# Mutating a minibinder against Imm1

The target was immunity protein Imm1 from Actinokineospora, or possibly one domain of it.

Target sequence: MTLLAHYSPDDADGVVLATERDVDAFIERLHRDSLRYRARLLAQLYVEDDDSDTAPEIGLGIDHHQALLSYSGHGFDGIWVSTDGNGRPADEHELTFDFMGNLTEFPAHALLPLDRIRIALYDLLATNGQRPTTLDWAPLA

Starting binder sequence: SVEELIKEAKRQSVVADSDDRYRFFRLARRVLEEGDEEALRQLRELAEEFKRVWEERVAAFYRLEGR

This is the structural model for those sequences.
């Protein structure tokens, strides 16, 4: 099973993620570039060769040693984001993530420790794009 | 060729709005499977929009990289 990951025009055809090692290398690259560019970067992930009307779209946002996932498709209405499962503070704010100049806002409570997101990406890869069951999810809008 | 148009537009669709990307795949199937001429016309228009957005996003990314 294979995912394609995009965040840079240098990989216009996408970075192939076929193994957990590929996931790890991609996260490290995204993390390093996020620090270098001084920006919260967002990558878009797709299942290779899935062009169906229900094909999932997965966002991977990174901010230092935290990350978030967004998920849409496979029968879920709208966009969903990772959450820690606890109640949100009343003054929760949004953070801006940058996917090749396309600025997207996500709630700060979507950020989890990077290792939790890494495990969720392993699950995503193993299930060929099904929404990871190792995370709690909340609707984005 | 139509096949080359679809290949290039698919490549560029990753920076497009999700609804436009799904619409692109639907149009492409109608063109390839049915030879649908109206779908081809709409697909060409969508492909031009993807190209325009892609070029803007590439420029924006390289400005970010240069910081």
């Amino acid at each position: 099973m294979t995912l394609l990951a995009h965040y840079s025009p240098d990989d216009a055809d996408g970075v192939v993620l076929a193994t957990e090692r590929d996931v790890d290398a991609f996260i490290e690259r995204l993390h390093r570039d996020s620090l270098r560019y001084r920006a919260r970067l967002l990558a878009q992930l797709y299942v290779e060769d899935d062009d169906s009307d229900t094909a999932p779209e997965i966002g991977l946002g990174i901010d230092h040693h935290q990350a978030l996932l967004s998920y849409s498709g496979h029968g879920f209405d709208g966009i969903w984001v990772s959450t820690d499962g606890n109640g949100r503070p009343a003054d929760e704010h949004e953070l801006t993530f940058d996917f090749m100049g396309n600025l997207t806002e996500f709630p700060a409570h979507a950020l989890l420790p990077l290792d939790r997101i890494r495990i969720a990406l392993y699950d995503l890869l193993a299930t060929n794009g099904q929404r990871p069951t190792t995370l709690d999810w909340a609707p984005l809008a | 060729s139509v096949e080359e148009l679809i290949k290039e537009a698919k490549r560029q669709s990753v920076v497009a709005d999700s609804d436009d990307r799904y619409r692109f795949f639907r149009l492409a199937r109608r063109v390839l499977e049915e030879g649908d001429e109206e779908a081809l016309r709409q697909l060409r228009e969508l492909a031009e929009e993807f190209k325009r957005v892609w070029e803007e996003r590439v420029a924006a990314f390289y400005r970010l990289e240069g910081r």

Every structure, and every judgment of whether a mutation strengthened, weakened or maintained binding, was computed rather than measured.

## Candidate 1

The binder received aspartate in place of Tyr62, a third-helix residue that rested against target Pro9 and hydrogen-bonded to target Asp10. By the score, this was far inferior to the starting design, which remained the incumbent. Aspartate made no lasting target contact. Losing the ring probably cost packing, and a carboxylate may have been repelled by Asp10.

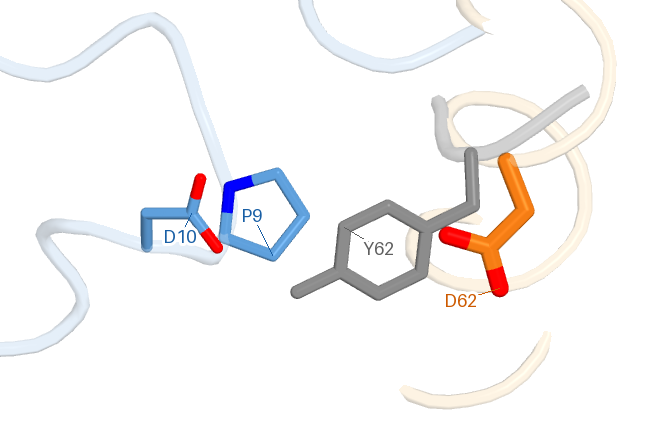
Aspartate (orange) in place of binder Tyr62 (gray), with target Pro9 and Asp10 in blue. Here and below, any dashes link polar atoms that lie close in one sampled model; only those that persist from model to model count as bonds in the text.

## Candidate 2

Phenylalanine went in place of Arg57, which reached from the binder's third helix to target Met100 and Asn102. The candidate scored as far inferior and could not be placed reliably on the target. A rigid ring may have been a poor substitute for a long, flexible side chain with a polar tip.

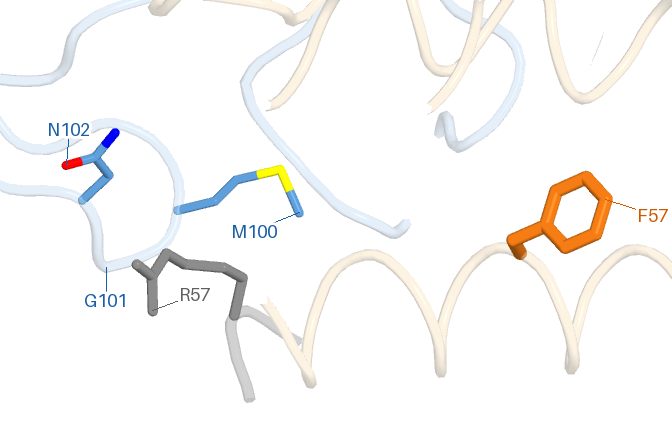
Phenylalanine in place of binder Arg57, overlaid on the incumbent's pose, with target Met100, Gly101 and Asn102.

## Candidate 3

This binder combined tyrosine in place of Ser18, a second-helix residue hydrogen-bonded to target Glu57, with methionine in place of Arg57, which touched target Met100 and Asn102. It was far inferior by the score, and its position on the target was uncertain. Crowding by tyrosine or loss of arginine's charge could have been responsible.

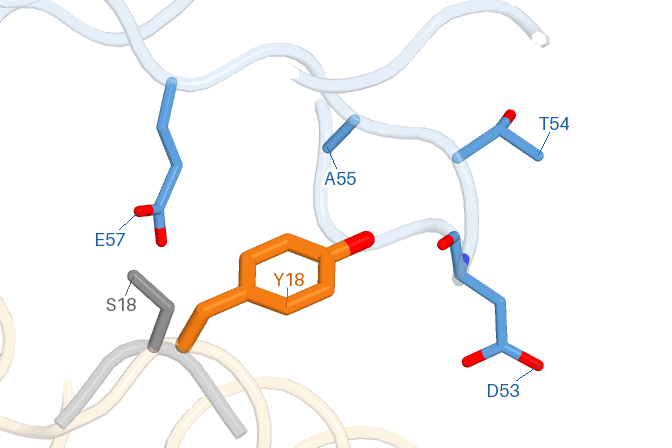
Tyrosine in place of binder Ser18, overlaid on the incumbent's pose, with target Asp53, Thr54, Ala55 and Glu57.

## Candidate 4

The binder's second helix took glycine in place of Arg21, which lay against target Tyr46. The score rated it far inferior, and no dependable arrangement of the complex emerged. Glycine removed the contacting side chain and may also have loosened the helix.

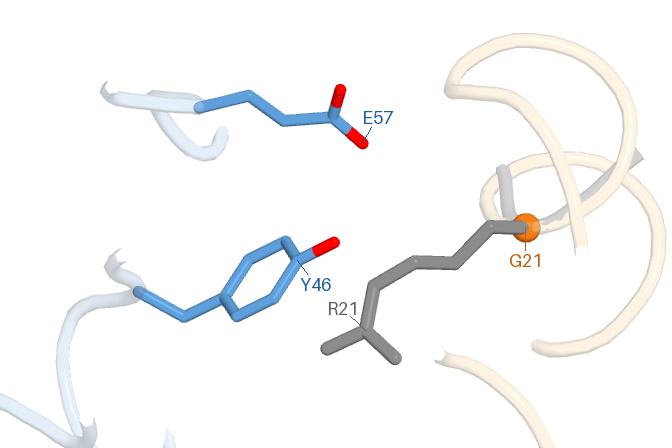
Glycine in place of binder Arg21, overlaid on the incumbent's pose, with target Tyr46 and Glu57.

## Candidate 5

The binder's third helix carried isoleucine in place of Arg57 and arginine in place of Leu64. Arg57 had met target Met100 and Asn102, while Leu64 had covered target Tyr37 and Ala39. The pair scored as far inferior, with no trustworthy placement. Isoleucine may have lacked reach, or the new charge may have suited a nonpolar patch poorly.

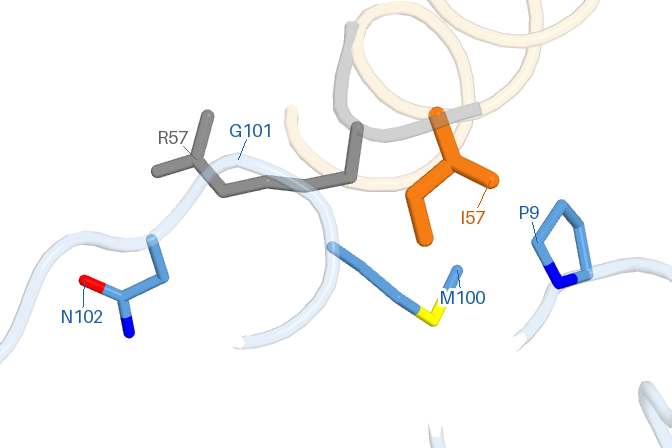
Isoleucine in place of binder Arg57, overlaid on the incumbent's pose, with target Pro9, Met100 and Asn102.

## Candidate 6

The binder mutations were tyrosine in place of Arg21, which touched target Tyr46, and asparagine in place of Arg26, which formed a salt bridge with target Asp53. This candidate was far inferior by the score, and its docking was unresolved. Both mutations removed positive charge facing an acidic stretch of the target, a plausible cause.

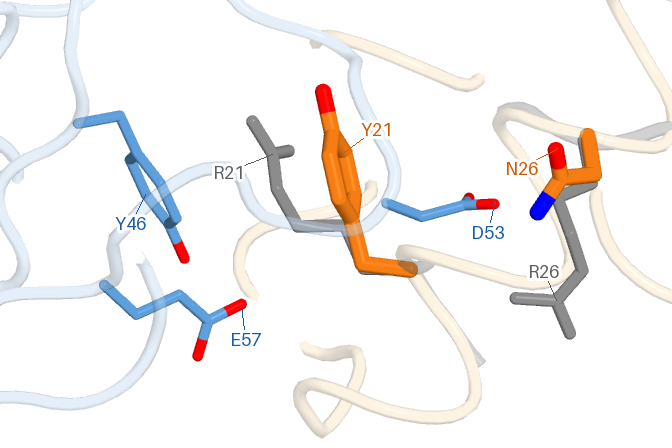
Tyrosine and asparagine in place of binder Arg21 and Arg26, overlaid on the incumbent's pose, with target Tyr46, Asp53 and Glu57.

## Candidate 7

Here the binder had lysine in place of Arg29 and valine in place of Tyr62. Arg29 had hydrogen-bonded to the backbone of target Asp51 and paired with target Asp53; Tyr62 had engaged target Pro9 and Asp10. The result scored as far inferior.

Neither new residue held a stable contact. Binder Arg26 also let go of target Asp53, while binder Tyr22 moved its hydrogen bond from the backbone of target Ala55 to Asp53. Losses at either end of the interface could have explained the drop.

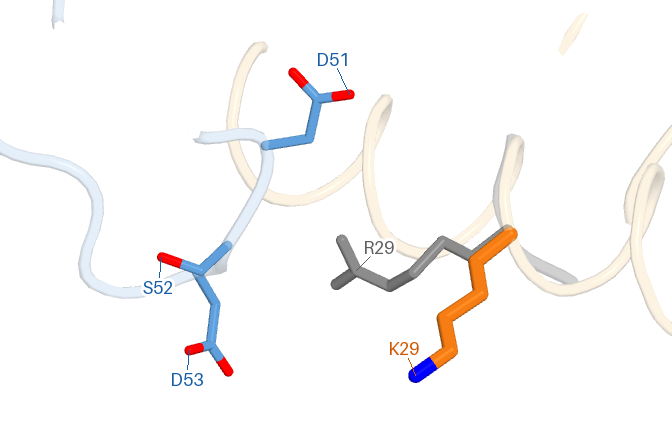
Lysine in place of binder Arg29, with target Asp51, Ser52 and Asp53.

## Candidate 8

The binder's first helix received alanine in place of Val14, which sat against target His6 and Tyr46. Superior by the score, this candidate became the incumbent.

Alanine still touched His6, and its backbone now hydrogen-bonded to Tyr46. Binder Phe61 also gained contact with target Tyr7. The smaller side chain probably let the main chain approach the Tyr46 hydroxyl, and alanine generally suits a helix better than valine does.

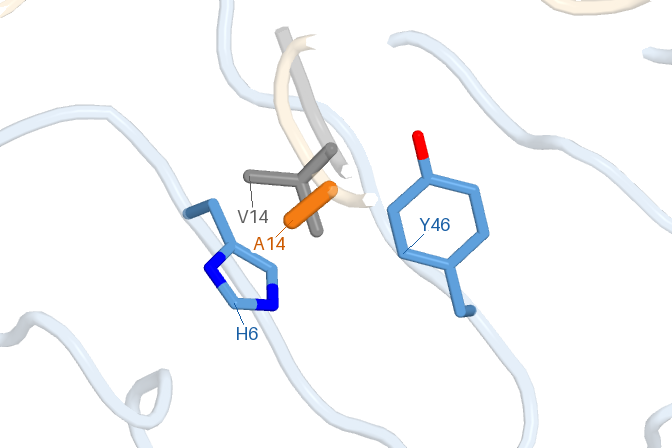
Alanine in place of binder Val14, with target His6 and Tyr46.

## Candidate 9

The new incumbent was given tyrosine in place of Arg21, a neighbor of target Tyr46, and methionine in place of Arg57, a neighbor of target Met100 and Asn102. The score put it far inferior, and the complex was too uncertain to read. Replacing either arginine alone had already been costly, so both mutations may have contributed.

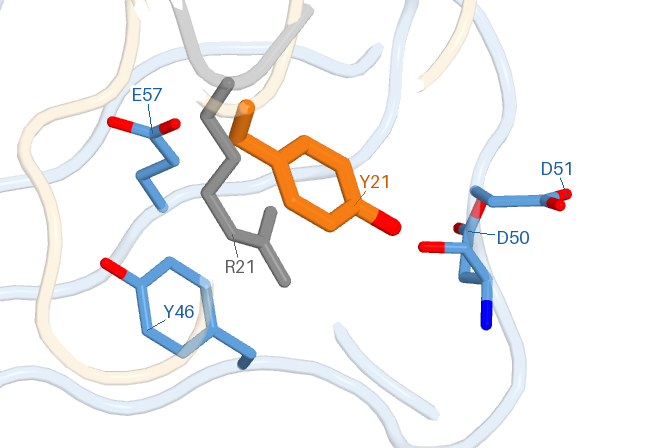
Tyrosine in place of binder Arg21, overlaid on the incumbent's pose, with target Tyr46, Asp50, Asp51 and Glu57.

## Candidate 10

Asparagine was tried in place of binder Tyr62, the partner of target Pro9 and Asp10. It was inferior by the score. Although able to form hydrogen bonds, asparagine found no persistent partner. Like aspartate and valine, it probably lacked the length and flat surface to serve both target residues.

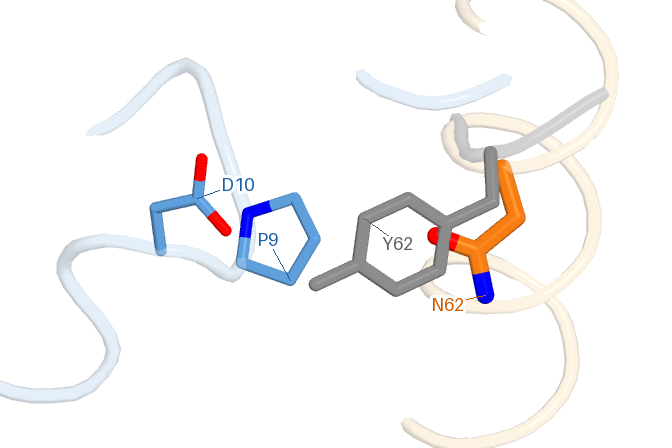
Asparagine in place of binder Tyr62, with target Pro9 and Asp10.

## Candidate 11

This binder had valine in place of Ala16, a loop residue without regular target contact, and lysine in place of Tyr22. From the second helix, Tyr22 had leaned on target Asp53 and Glu57 and hydrogen-bonded to the backbone of target Ala55. The candidate scored as superior, and both mutations joined the incumbent.

Lysine kept the Asp53 and Ala55 contacts, added a hydrogen bond to the backbone of target Ser52 and formed a salt bridge with Glu57. Positive charge in this acidic region seemed the likely benefit. Valine stayed off the target, but an effect on the binder's loop could not be excluded.

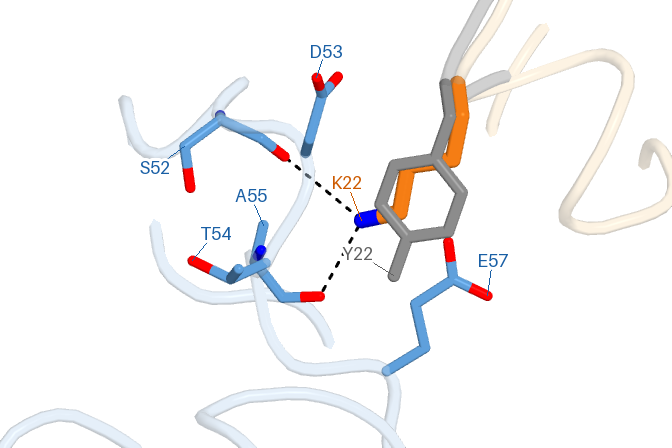
Lysine in place of binder Tyr22, with target Ser52, Asp53, Ala55 and Glu57.

## Candidate 12

The binder's third helix took tryptophan in place of Ala60 and isoleucine in place of Glu65. Ala60 had only grazed target Met100 and Gly101. Glu65 had formed a salt bridge with target Arg36 and both touched and hydrogen-bonded to target Tyr37, but lay near the like charge of target Asp10. By the score, the pair was far inferior.

Tryptophan reached Gly101, isoleucine kept only the packing against Tyr37, and binder Phe61 lost target Tyr7. The bulky ring may have shifted the helix, or the missing polar contacts may have mattered.

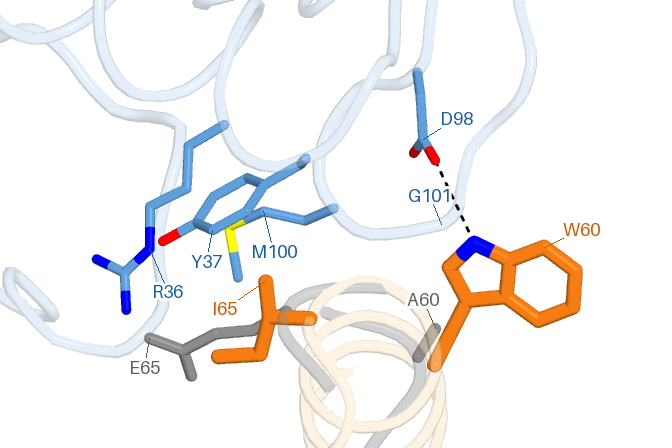
Tryptophan and isoleucine in place of binder Ala60 and Glu65, with target Arg36, Tyr37, Met100 and Gly101.

## Candidate 13

Asparagine in place of binder Arg11, which formed a salt bridge from the first helix to target Asp13, came with aspartate in place of binder Glu65, the partner of target Arg36 and Tyr37. The combination scored as inferior.

Asparagine exchanged the salt bridge for a hydrogen bond. Aspartate still met Arg36 and Tyr37 but no longer hydrogen-bonded to the latter, and binder Lys22 lost its bond to target Ala55. The shorter side chains probably served the same partners less well.

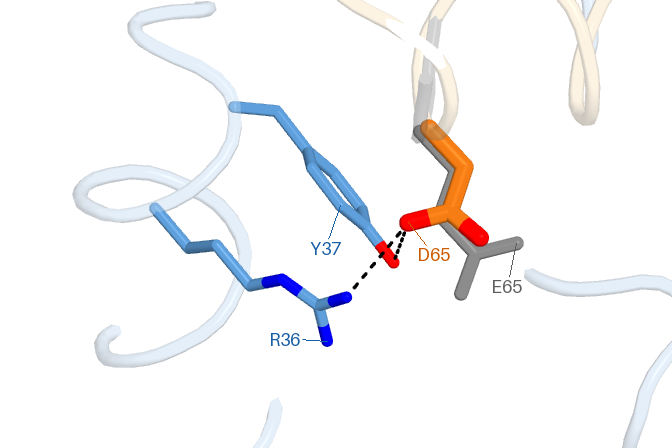
Aspartate in place of binder Glu65, with target Arg36 and Tyr37.

## Candidate 14

Alanine went in place of Asp17, a binder loop residue with no sustained target contact. The candidate was about level by the score, and the incumbent stayed. Alanine did not engage the target either, suggesting that this side chain mattered little.

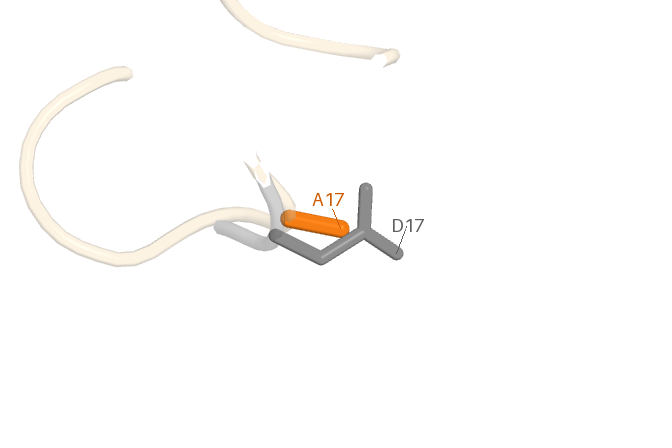
Alanine in place of binder Asp17, with no target residue near enough to draw.

## Candidate 15

The binder carried histidine in place of Ala14, which met target His6 and Tyr46, and glutamine in place of Glu65, which met target Arg36 and Tyr37. The score rated this far inferior.

Histidine hydrogen-bonded to His6 and touched target His6, Tyr46 and Phe99, but the backbone bond to Tyr46 disappeared. Glutamine kept Tyr37 without the Arg36 salt bridge, and binder Leu64 lost target Ala39. The added contacts apparently could not offset these losses, perhaps because histidine held the helix away.

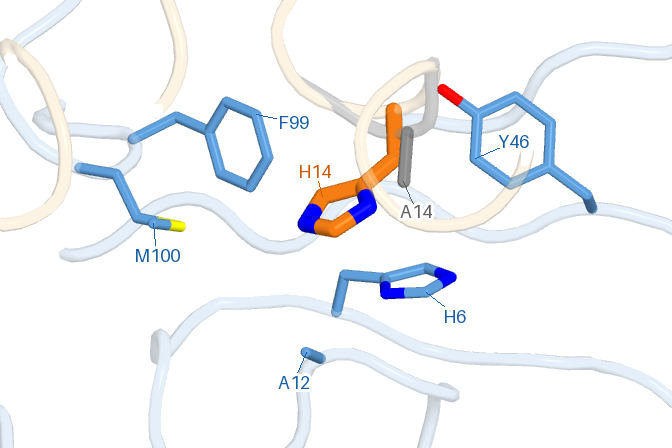
Histidine in place of binder Ala14, with target His6, Tyr46 and Phe99.

## Candidate 16

Glutamine in place of binder Ala14, beside target His6 and Tyr46, accompanied serine in place of Arg67, the binder's unengaged terminal residue. This was inferior by the score.

Glutamine preserved the backbone bond to Tyr46 and added a hydrogen bond to the backbone of target Ala12, while serine stayed free. However, binder Trp54 traded contact with target Met100 for His6. Extra bulk at binder position 14 may have disturbed nearby packing, although serine's effect was not separated.

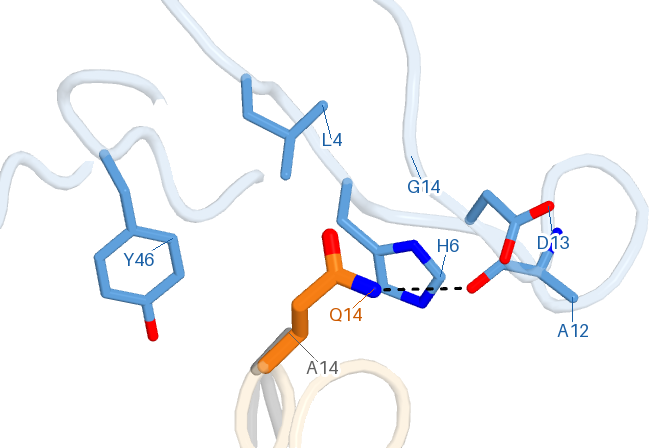
Glutamine in place of binder Ala14, with target His6, Ala12 and Tyr46.

## Candidate 17

The end of the binder's third helix received lysine in place of Glu65 and asparagine in place of Gly66. Glu65 had engaged target Arg36 and Tyr37 while sitting near acidic target Asp10; Gly66 had no regular partner. The pair was superior by the score and became the incumbent.

Lysine formed a salt bridge with Asp10 and still lay against Tyr37, giving up glutamate's polar bonds. Asparagine made no lasting contact. Binder Arg67 now hydrogen-bonded to the backbones of target Tyr37 and Arg38, though binder Phe61 lost target Met100. Turning repulsion into attraction probably helped, and replacing flexible glycine may have steadied the terminus.

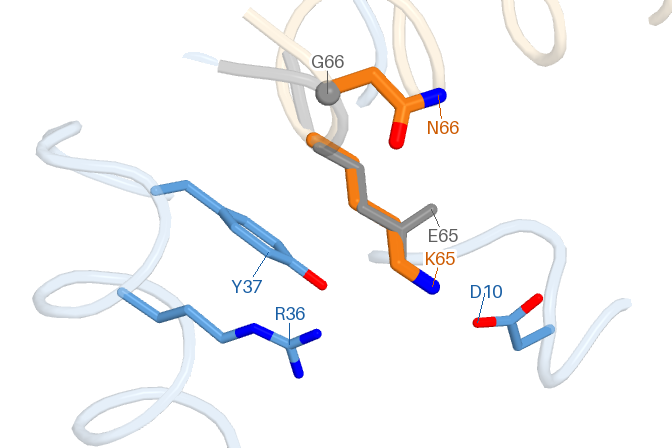
Lysine and asparagine in place of binder Glu65 and Gly66, with target Asp10, Arg36 and Tyr37.

## Candidate 18

The binder's second helix took tyrosine in place of Phe25, which rested on target Asp51. The score was essentially unchanged, so the incumbent stood. Tyrosine kept that contact, and binder Trp54 picked up target Pro9. The added hydroxyl formed no bond to the target, probably explaining its small effect.

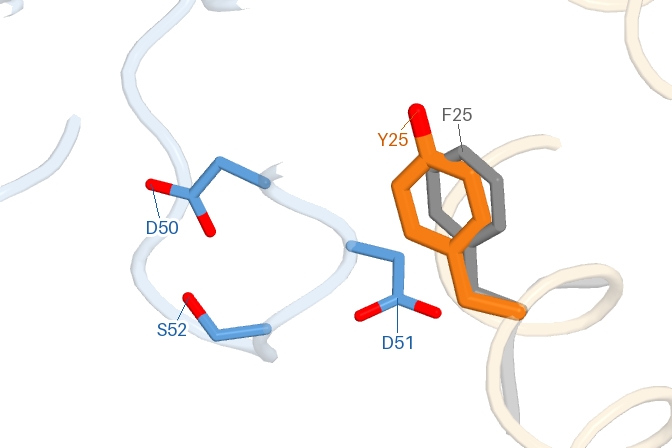
Tyrosine in place of binder Phe25, with target Asp50, Asp51 and Ser52.

## Candidate 19

The binder had arginine in place of Phe25, which touched target Asp51, and arginine in place of Lys65, which engaged target Asp10 and Tyr37. It was comparable by the score and was not adopted.

Both arginines preserved those contacts, though binder Arg65 approached the like charge of target Arg36. Binder Arg21 gained a hydrogen bond to target Tyr46 and binder Trp54 reached target Pro9, while binder Lys22 lost its contacts with target Asp53, Ala55 and Glu57. Gains and losses may have cancelled.

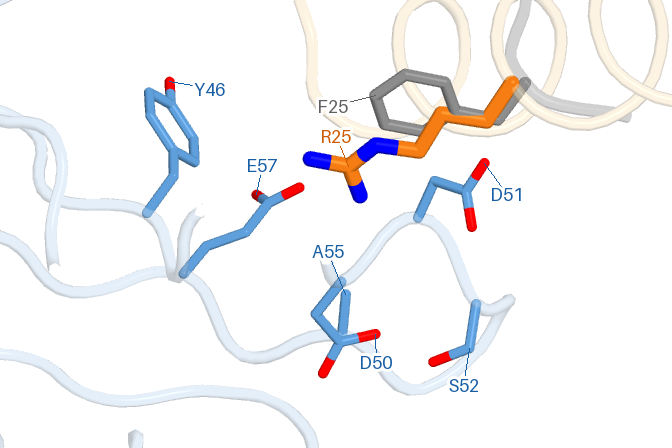
Arginine in place of binder Phe25, with target Tyr46, Asp51, Ala55 and Glu57.

## The resulting design

Candidate 17 was the overall best, far superior to the start by the score, with a confidently predicted interface. This binder carried forward Ala14, Val16, Lys22, Lys65 and Asn66.

Final binder sequence: SVEELIKEAKRQSAVVDSDDRKRFFRLARRVLEEGDEEALRQLRELAEEFKRVWEERVAAFYRLKNR

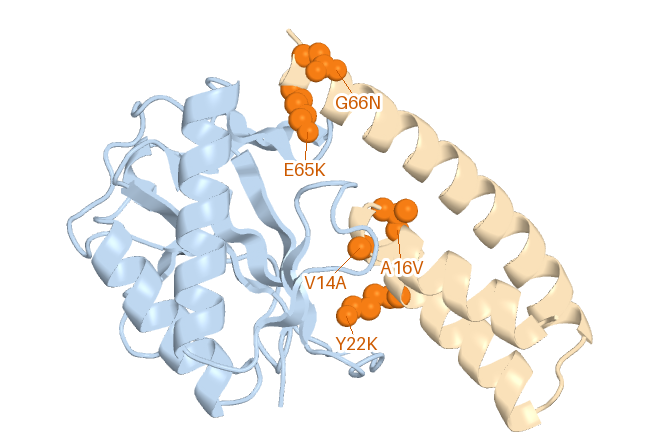
The final complex, with the target pale blue, the binder pale orange and side chains differing from the start as orange spheres.

## What the predictions favored

Along the target's acidic stretch from Asp51 to Glu57, the predictions favored positive charge and hydrogen-bond donors, supplied by binder Ser18, Arg21, Lys22, Arg26 and Arg29. Binder position 25 was more permissive, accepting phenylalanine, tyrosine or, alongside another mutation, arginine.

On the binder's first helix, they favored a small residue at position 14 against target His6 and Tyr46. Binder Arg11 paired with target Asp13, and nonpolar binder Val15 covered target Phe99 and Met100.

The binder's third helix presented nonpolar Trp54, Val58, Phe61 and Leu64 to the surface around target Pro9, Tyr37 and Met100, although none was varied alone. Here the predictions favored arginine at binder position 57, tyrosine at 62 and, with Asn66 alongside, a positive side chain at 65 facing target Asp10.

The changes to avoid, by these predictions, were replacing binder Arg21 or Arg57 and shortening binder Tyr62. Paired mutations also argued, less directly, against bulk at binder positions 14, 18 and 60, charge at 64, and giving up the arginines at 11, 26 and 29.